Side-chain substitutions in a minibinder for a DUF4065 protein

The surface this binder covers is made mostly of helices and loops, with aromatic and aliphatic side chains lying among polar and charged ones. It belongs to a DUF4065 domain-containing protein from Candidatus Thermoplasmatota.

Target sequence: MKGKDALAYVLYNLGCIHPFILSRIVALAELSYLKENKRRLTDLKYTGMQAAFYIENLNEIIAGDDCFRKREGDPSKRILGCIEYVCEPGNLDEDKKYLDEAMDRAYDLTDSELNELVVKDEYYRYLIS

Starting 70-residue minibinder: MKFTDEEILELGLLAFRGGYTLEEVAYAFLLPDDPEDYPPPDSEDEEARRVWRLAKEAREEFERRERERQ

In silico complex, binder last:
Amino acid sequence: MKGKDALAYVLYNLGCIHPFILSRIVALAELSYLKENKRRLTDLKYTGMQAAFYIENLNEIIAGDDCFRKREGDPSKRILGCIEYVCEPGNLDEDKKYLDEAMDRAYDLTDSELNELVVKDEYYRYLIS
Amino acid sequence: MKFTDEEILELGLLAFRGGYTLEEVAYAFLLPDDPEDYPPPDSEDEEARRVWRLAKEAREEFERRERERQ
């Protein structure tokens, strides 16, 4: 599926969430898909190191589509930035189940636990290559 | 988990090239238990202040390199 459609689907289901929380949830789905299918779920580009990563083209994707809205944070007021999707997401195929499962797995995790789950996965290095 | 100074500076530079903001870069290394309760730059937590300082240093270095490309 297109990376934009995966991002849109997660944001549609979860609301306005931080770019790094979004990235980790989508990455978790990518890793599950890699394990079962030996190929990428999306065309998203991941850049990272042993313990931390980001989606390299995220800001380019959201800037190119008015359905994505970025809300600026303000740490001095304890306001966290987030991204939201304000349209109807595209029609996804059966592979959307990997996104559903990733959101379910992430529901009860802290950010630290979620990051650990991603960066310790045996397919992580393939994802960030 | 804790990140080395080099990890924060190096990955921070890459993230700024990708258009991420200072708060987003700092958030990536703070890893708060609750995303709505992450520590600010003037937190009493020494590790949080270190992360914010290094993220700011990476941003300054990124901006310096961008000016020199012209």

All structures and effects on binding described here are computed, not measured. Every substitution is in the binder, and each mutant is compared with the baseline, the best design up to that point.

1. What happens with threonine in place of Gly18, isoleucine in place of Tyr20 and lysine in place of Glu23? The modelled interaction gets far weaker, and no reliable pose emerges. In the baseline, loop residue Tyr20 lies against the target's Phe20, Tyr54 and Leu58 and hydrogen-bonds to its Ile55 backbone. Isoleucine lacks both ring and hydroxyl, a plausible cause, although the other substitutions also alter interface positions.

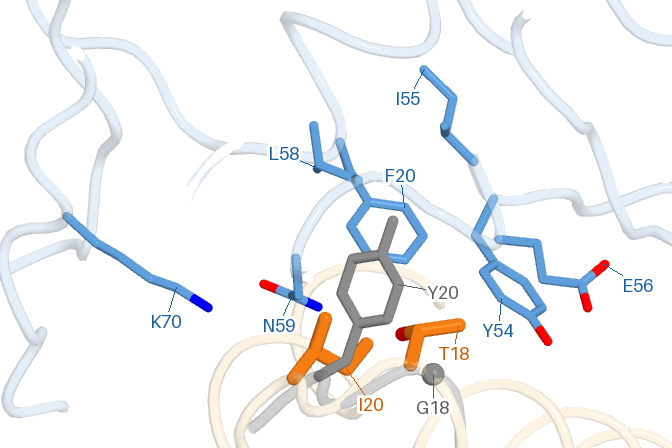
Isoleucine in place of Tyr20 and threonine in place of Gly18 are overlaid on the baseline pose near target Phe20, Tyr54 and Asn59, with old side chains gray, new ones orange and target residues blue. These views use one predicted model apiece and draw its polar contacts as dashes; only those that persist from model to model count as bonds in the text.

2. Does arginine in place of Pro32 make a difference? The modelled interaction stays about the same, and proline is kept. Either residue at this loop position only grazes the target's Asp111, so a positive charge near that acid yields no salt bridge.

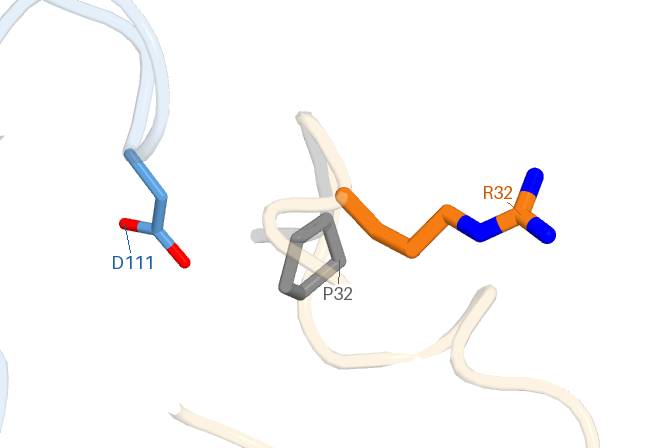
Arginine in place of Pro32 is shown beside target Asp111.

3. What about serine in place of Glu23, tryptophan in place of Pro35 and methionine in place of Pro41? Predicted strength hardly moves, so the baseline stands. Serine, in the second helix, rests against the target's Pro75 as glutamate does, suggesting that this contact needs no charge. In the following loop, tryptophan meets the target's Leu80 more fully, while methionine gives up a faint touch on its Pro75.

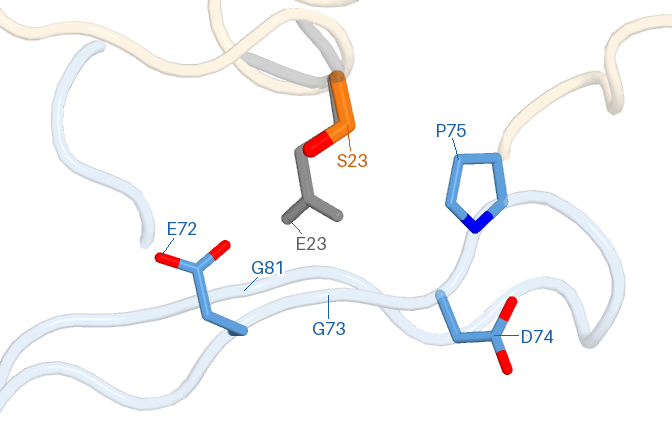
Serine in place of Glu23 appears with target Glu72, Asp74 and Pro75.

4. How does threonine in place of Leu31 fare? It leaves the modelled interaction essentially unchanged and is not adopted. Leucine reaches from its loop to the target's Asp111, Ser112 and Asn115, whereas threonine reaches only Ser112. A large hydrophobic side chain apparently earns little on this polar patch.

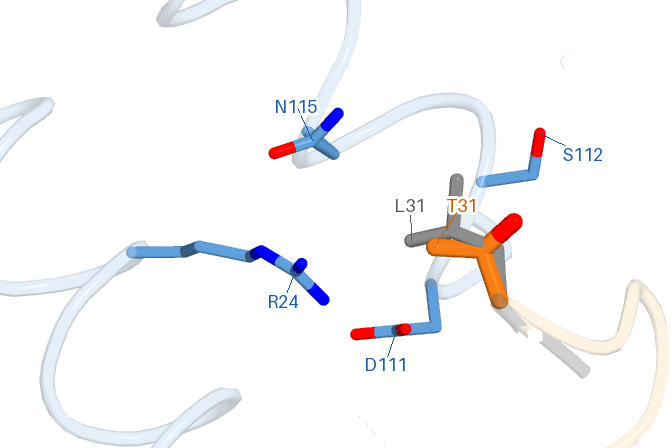
Threonine in place of Leu31 is drawn with target Asp111, Ser112 and Asn115.

5. What follows from isoleucine in place of Tyr20, methionine in place of Glu24 and valine in place of Phe29? The modelled interaction weakens, and the binder cannot be placed with confidence. In the baseline, Glu24 on the second helix contacts the target's His18 and Pro19 and forms a salt bridge with its Lys70. Methionine cannot supply that charge, and the tyrosine ring is gone too, so either loss could contribute.

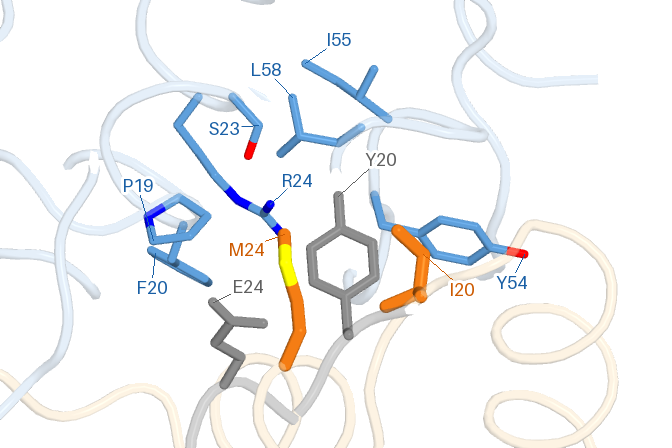
Isoleucine in place of Tyr20 and methionine in place of Glu24 appear with target Pro19, Phe20 and Tyr54.

6. What does asparagine in place of Tyr27 do? It makes the modelled interaction weaker. From the second helix, tyrosine lies against the target's His18, Ile21 and Leu80 and hydrogen-bonds to its Asp111; asparagine keeps only His18 and Leu80. New links, including a salt bridge from binder Asp37 to target Arg78, do not compensate, which suggests that the site prefers a large ring.

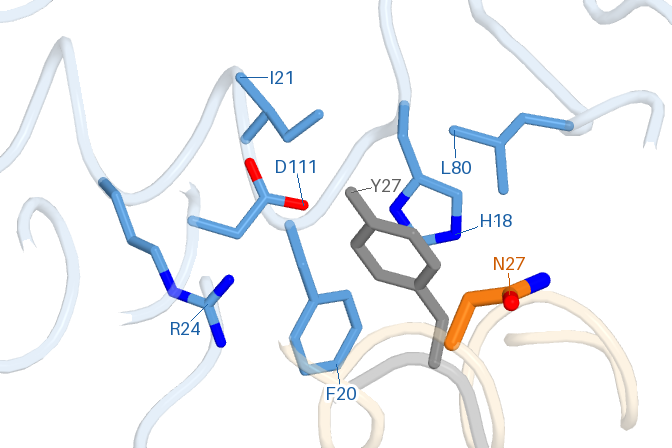
Asparagine in place of Tyr27 is shown among target His18, Ile21, Leu80 and Asp111.

7. And asparagine in place of Phe3, serine in place of Gly19 and glutamate in place of Asp33? These loop substitutions leave predicted binding about level and are not kept. Packing loosens between position 3 and the target's Ala51 and Ala52, and between position 33 and its Thr110. Serine retains the backbone hydrogen bond to target Asn59 and adds packing there, while binder Phe29 settles against target Ala52, so gains may offset losses.

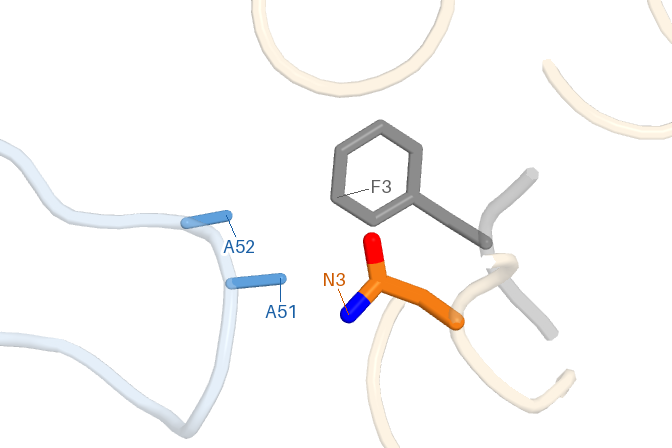
Asparagine in place of Phe3 is drawn beside target Ala51 and Ala52.

8. How does the design respond to valine in place of Tyr20, histidine in place of Glu24 and lysine in place of Pro32? A much weaker modelled interaction results, with no dependable pose. Valine cannot reproduce tyrosine's reach or hydrogen bond, and histidine offers the target's Lys70 no negative charge. Position 32 is a less likely cause, since it tolerates arginine.

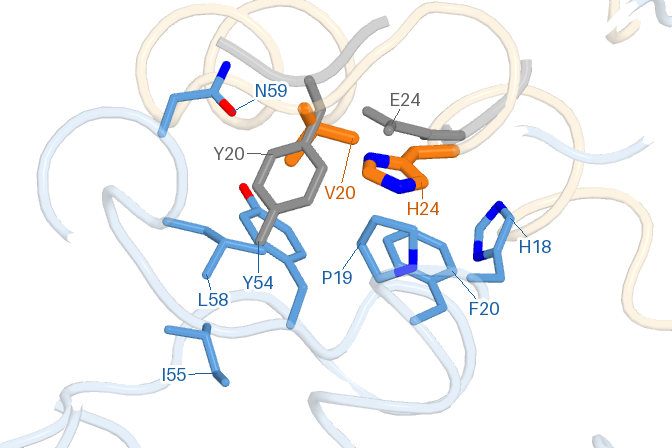
Valine in place of Tyr20 and histidine in place of Glu24 appear with target His18, Phe20 and Tyr54.

9. What comes of valine in place of Tyr20, aspartate in place of Tyr27 and asparagine in place of Pro35? The modelled interaction gets far weaker. The pose is too uncertain to read new contacts, but two rings that cover hydrophobic target surface are missing. Aspartate might also be repelled by the target's Asp111.

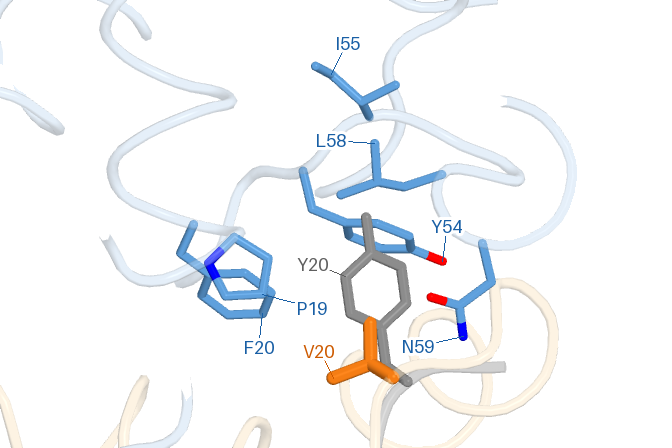
Valine in place of Tyr20 is shown with target Phe20, Tyr54 and Leu58.

10. What if the binder has isoleucine in place of Leu14, phenylalanine in place of Tyr27 and methionine in place of Leu31? Computed strength holds roughly steady, and the baseline remains. Isoleucine preserves the first helix's contacts with target Tyr54, and methionine still meets target Ser112 and Asn115. Phenylalanine loses the hydrogen bond to target Asp111 but lies against that residue and the target's His18, Phe20 and Leu80. Set beside the asparagine mutant, this suggests that the ring matters more than the hydroxyl.

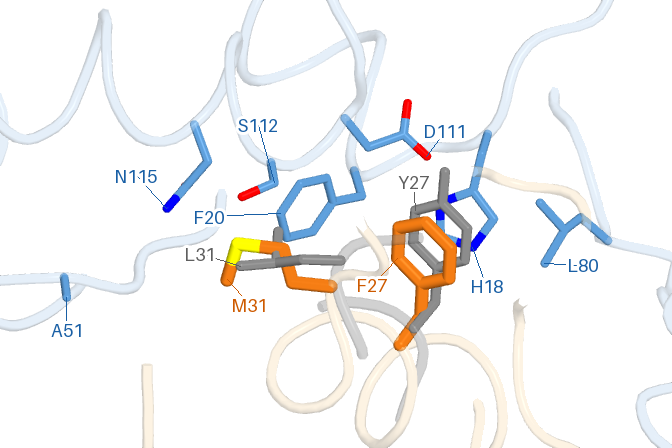
Phenylalanine in place of Tyr27 and methionine in place of Leu31 appear with target His18, Leu80 and Ser112.

11. What is the effect of alanine in place of Gly18? The modelled interaction gets stronger, and this mutant becomes the baseline. At the end of the first helix, alanine keeps the backbone hydrogen bond to the target's Asn59 and adds packing against its Glu56. Other contacts shift in both directions, so the gain may come from the added packing, from alanine's greater preference for helices, or from both.

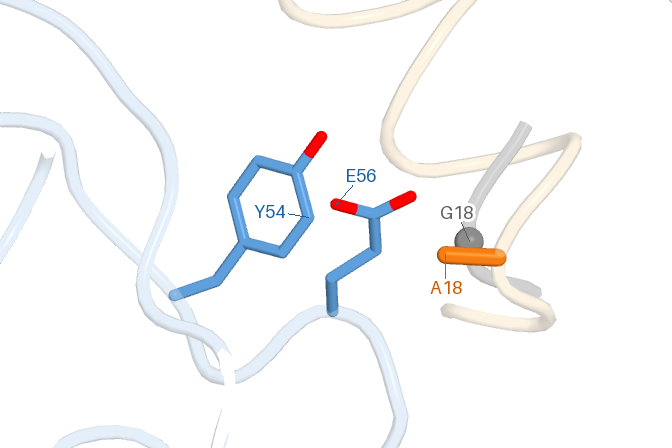
Alanine in place of Gly18 is drawn with target Tyr54 and Glu56.

12. What about aspartate in place of Ala15, arginine in place of Tyr20 and glutamate in place of Tyr38? Predicted binding weakens sharply, leaving no trustworthy pose. In the baseline, Ala15 and Tyr20 both rest on the target's Tyr54, while loop residue Tyr38 covers its Pro75 and Leu80. Charges probably suit these largely nonpolar contacts poorly, though their separate effects are unknown.

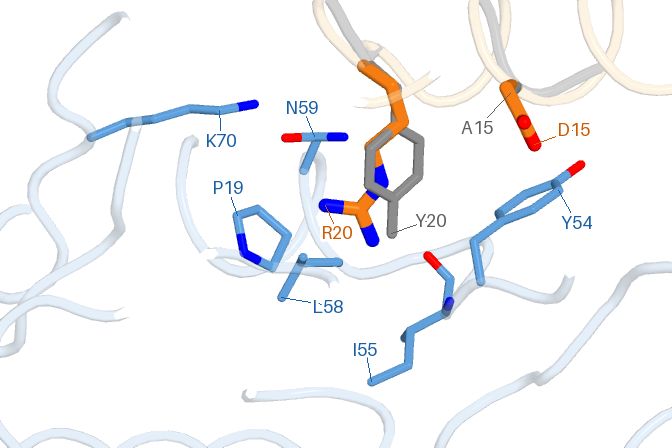
Arginine in place of Tyr20 and aspartate in place of Ala15 are overlaid on the baseline pose near target Tyr54, Ile55 and Leu58.

13. Does glutamate in place of Asp33 matter on its own? The modelled interaction is much as before, so aspartate stays. In this baseline it only brushes the target's Thr110, Asp111 and Ser112, and the longer acid merely skims Thr110.

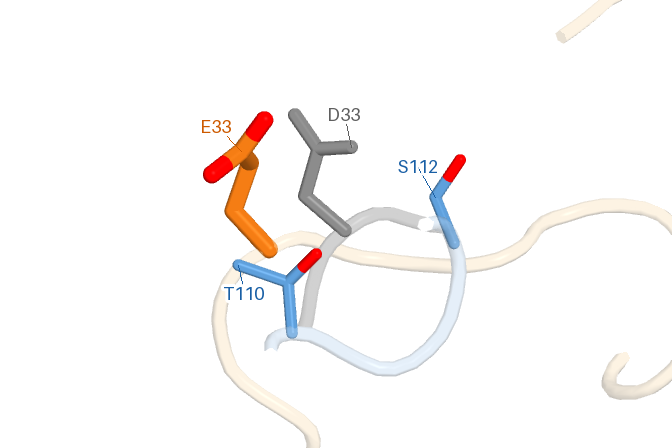
Glutamate in place of Asp33 is shown near target Thr110 and Ser112.

14. What happens with arginine in place of Glu10, aspartate in place of Leu14 and asparagine in place of Leu31? Together they strengthen the modelled interaction, and all three join Ala18 in the baseline. Position 31 moves from the target's Phe20 to its Ala51 and Ser112, while binder Tyr20 and Glu24 both gain contact with that phenylalanine. Arg10 and Asp14, in the first helix, scarcely reach the target, and binder Leu11 loses some packing. Better seating around target Phe20 is a possible explanation, but no single substitution can be credited.

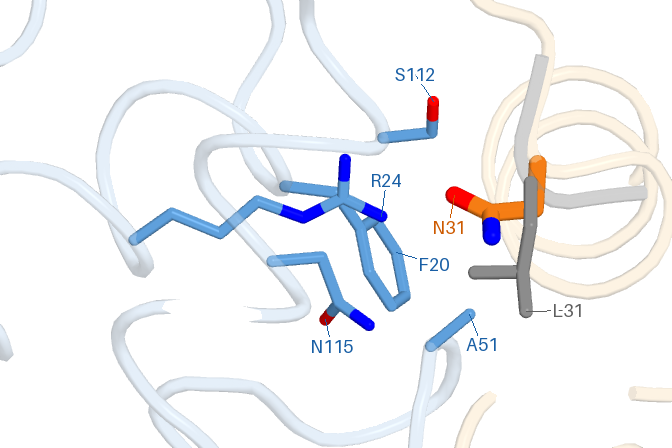
Asparagine in place of Leu31 appears with target Phe20, Ala51 and Ser112.

15. How do arginine in place of Ala18, valine in place of Pro32 and lysine in place of Pro41 fare? The modelled interaction gets weaker. Arginine gains a salt bridge to the target's Glu56 and valine a backbone hydrogen bond to its Ser112, but lysine loses proline's contact with target Pro75. Binder Tyr20 and Glu24 also come away from target Phe20, so lost packing may outweigh the new polar bonds.

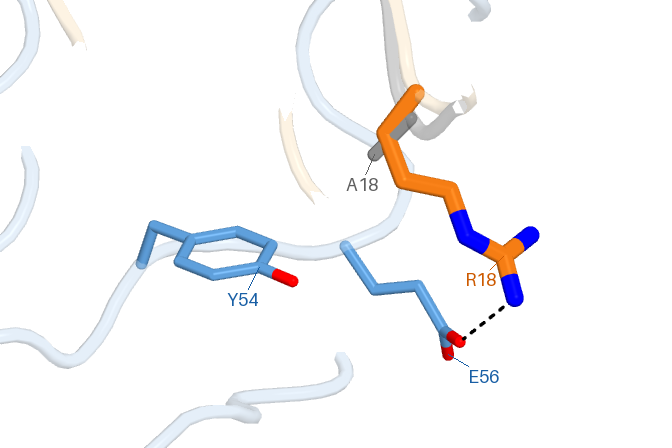
Arginine in place of Ala18 is drawn beside target Tyr54 and Glu56.

16. What results from aspartate in place of Tyr20, phenylalanine in place of Tyr27 and leucine in place of Ala28? The modelled interaction becomes far weaker, and the pose is unresolved. Phenylalanine is tolerated in the tenth mutant, which points toward the other substitutions. Aspartate would bring charge into a hydrophobic site, and leucine may crowd the spot where Ala28, on the second helix, fits against the target's Phe20 and Ala52.

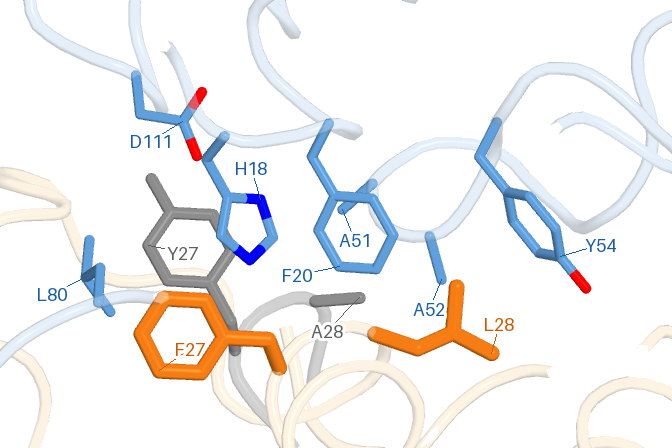
Phenylalanine in place of Tyr27 and leucine in place of Ala28 appear with target Phe20, Ala52 and Leu80.

17. What does phenylalanine in place of Glu36 do? It weakens the modelled interaction. This loop position trades a glancing contact with the target's Arg78 for one with its Leu80. Binder Tyr38 stops packing against that arginine, while binder Asp37 gains a salt bridge to it. These contacts do not clearly explain the result.

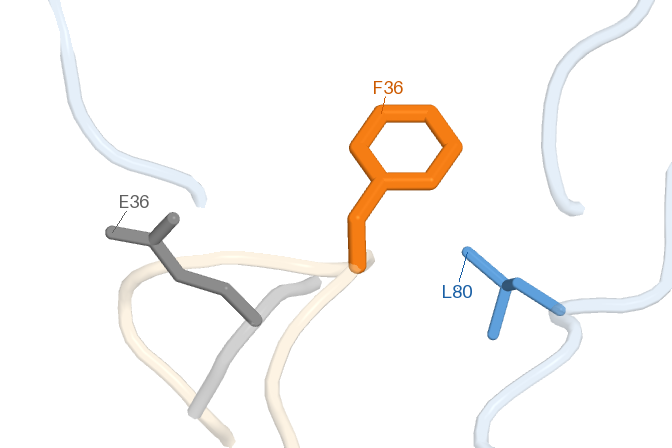
Phenylalanine in place of Glu36 is shown near target Leu80.

The best design overall is the fourteenth mutant, whose modelled interaction is far stronger than the starting design's and whose interface is confidently predicted. It carries arginine in place of Glu10, aspartate in place of Leu14, alanine in place of Gly18 and asparagine in place of Leu31.

Final sequence: MKFTDEEILRLGLDAFRAGYTLEEVAYAFLNPDDPEDYPPPDSEDEEARRVWRLAKEAREEFERRERERQ

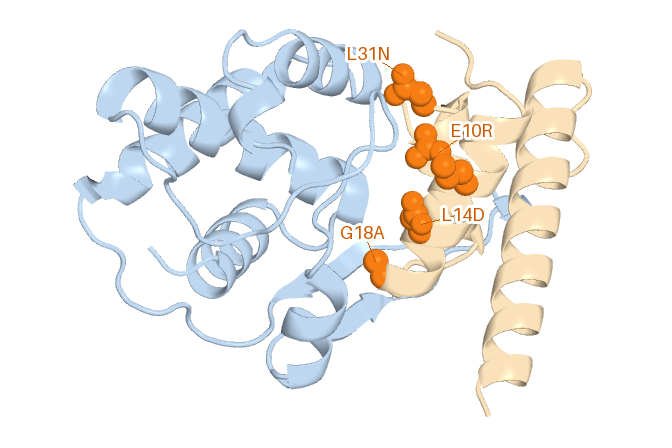
The final complex is shown with the target pale blue, the binder pale orange and side chains that differ from the start as orange spheres.

The predictions favor a binder with aromatic side chains at positions 20 and 27. Tyr20 covers the target's Pro19, Phe20, Tyr54 and Leu58 and hydrogen-bonds to its Ile55 backbone. Every mutant lacking it has weaker predicted binding, although none changes it alone. Position 27 appears to accept tyrosine or phenylalanine against the target's His18 and Leu80.

Around these rings, the favored design keeps an acid at 24 for target Lys70, small side chains at 15 and 28, and Tyr38 and Pro41 against target Pro75, though none of these is tested singly. Alanine is preferred to glycine at 18, and Arg10, Asp14 and Asn31 are favored as a set. The predictions argue against aliphatic or charged residues at 20, small polar ones at 27 and phenylalanine at 36, and against giving up packing around the target's Phe20 for an extra salt bridge.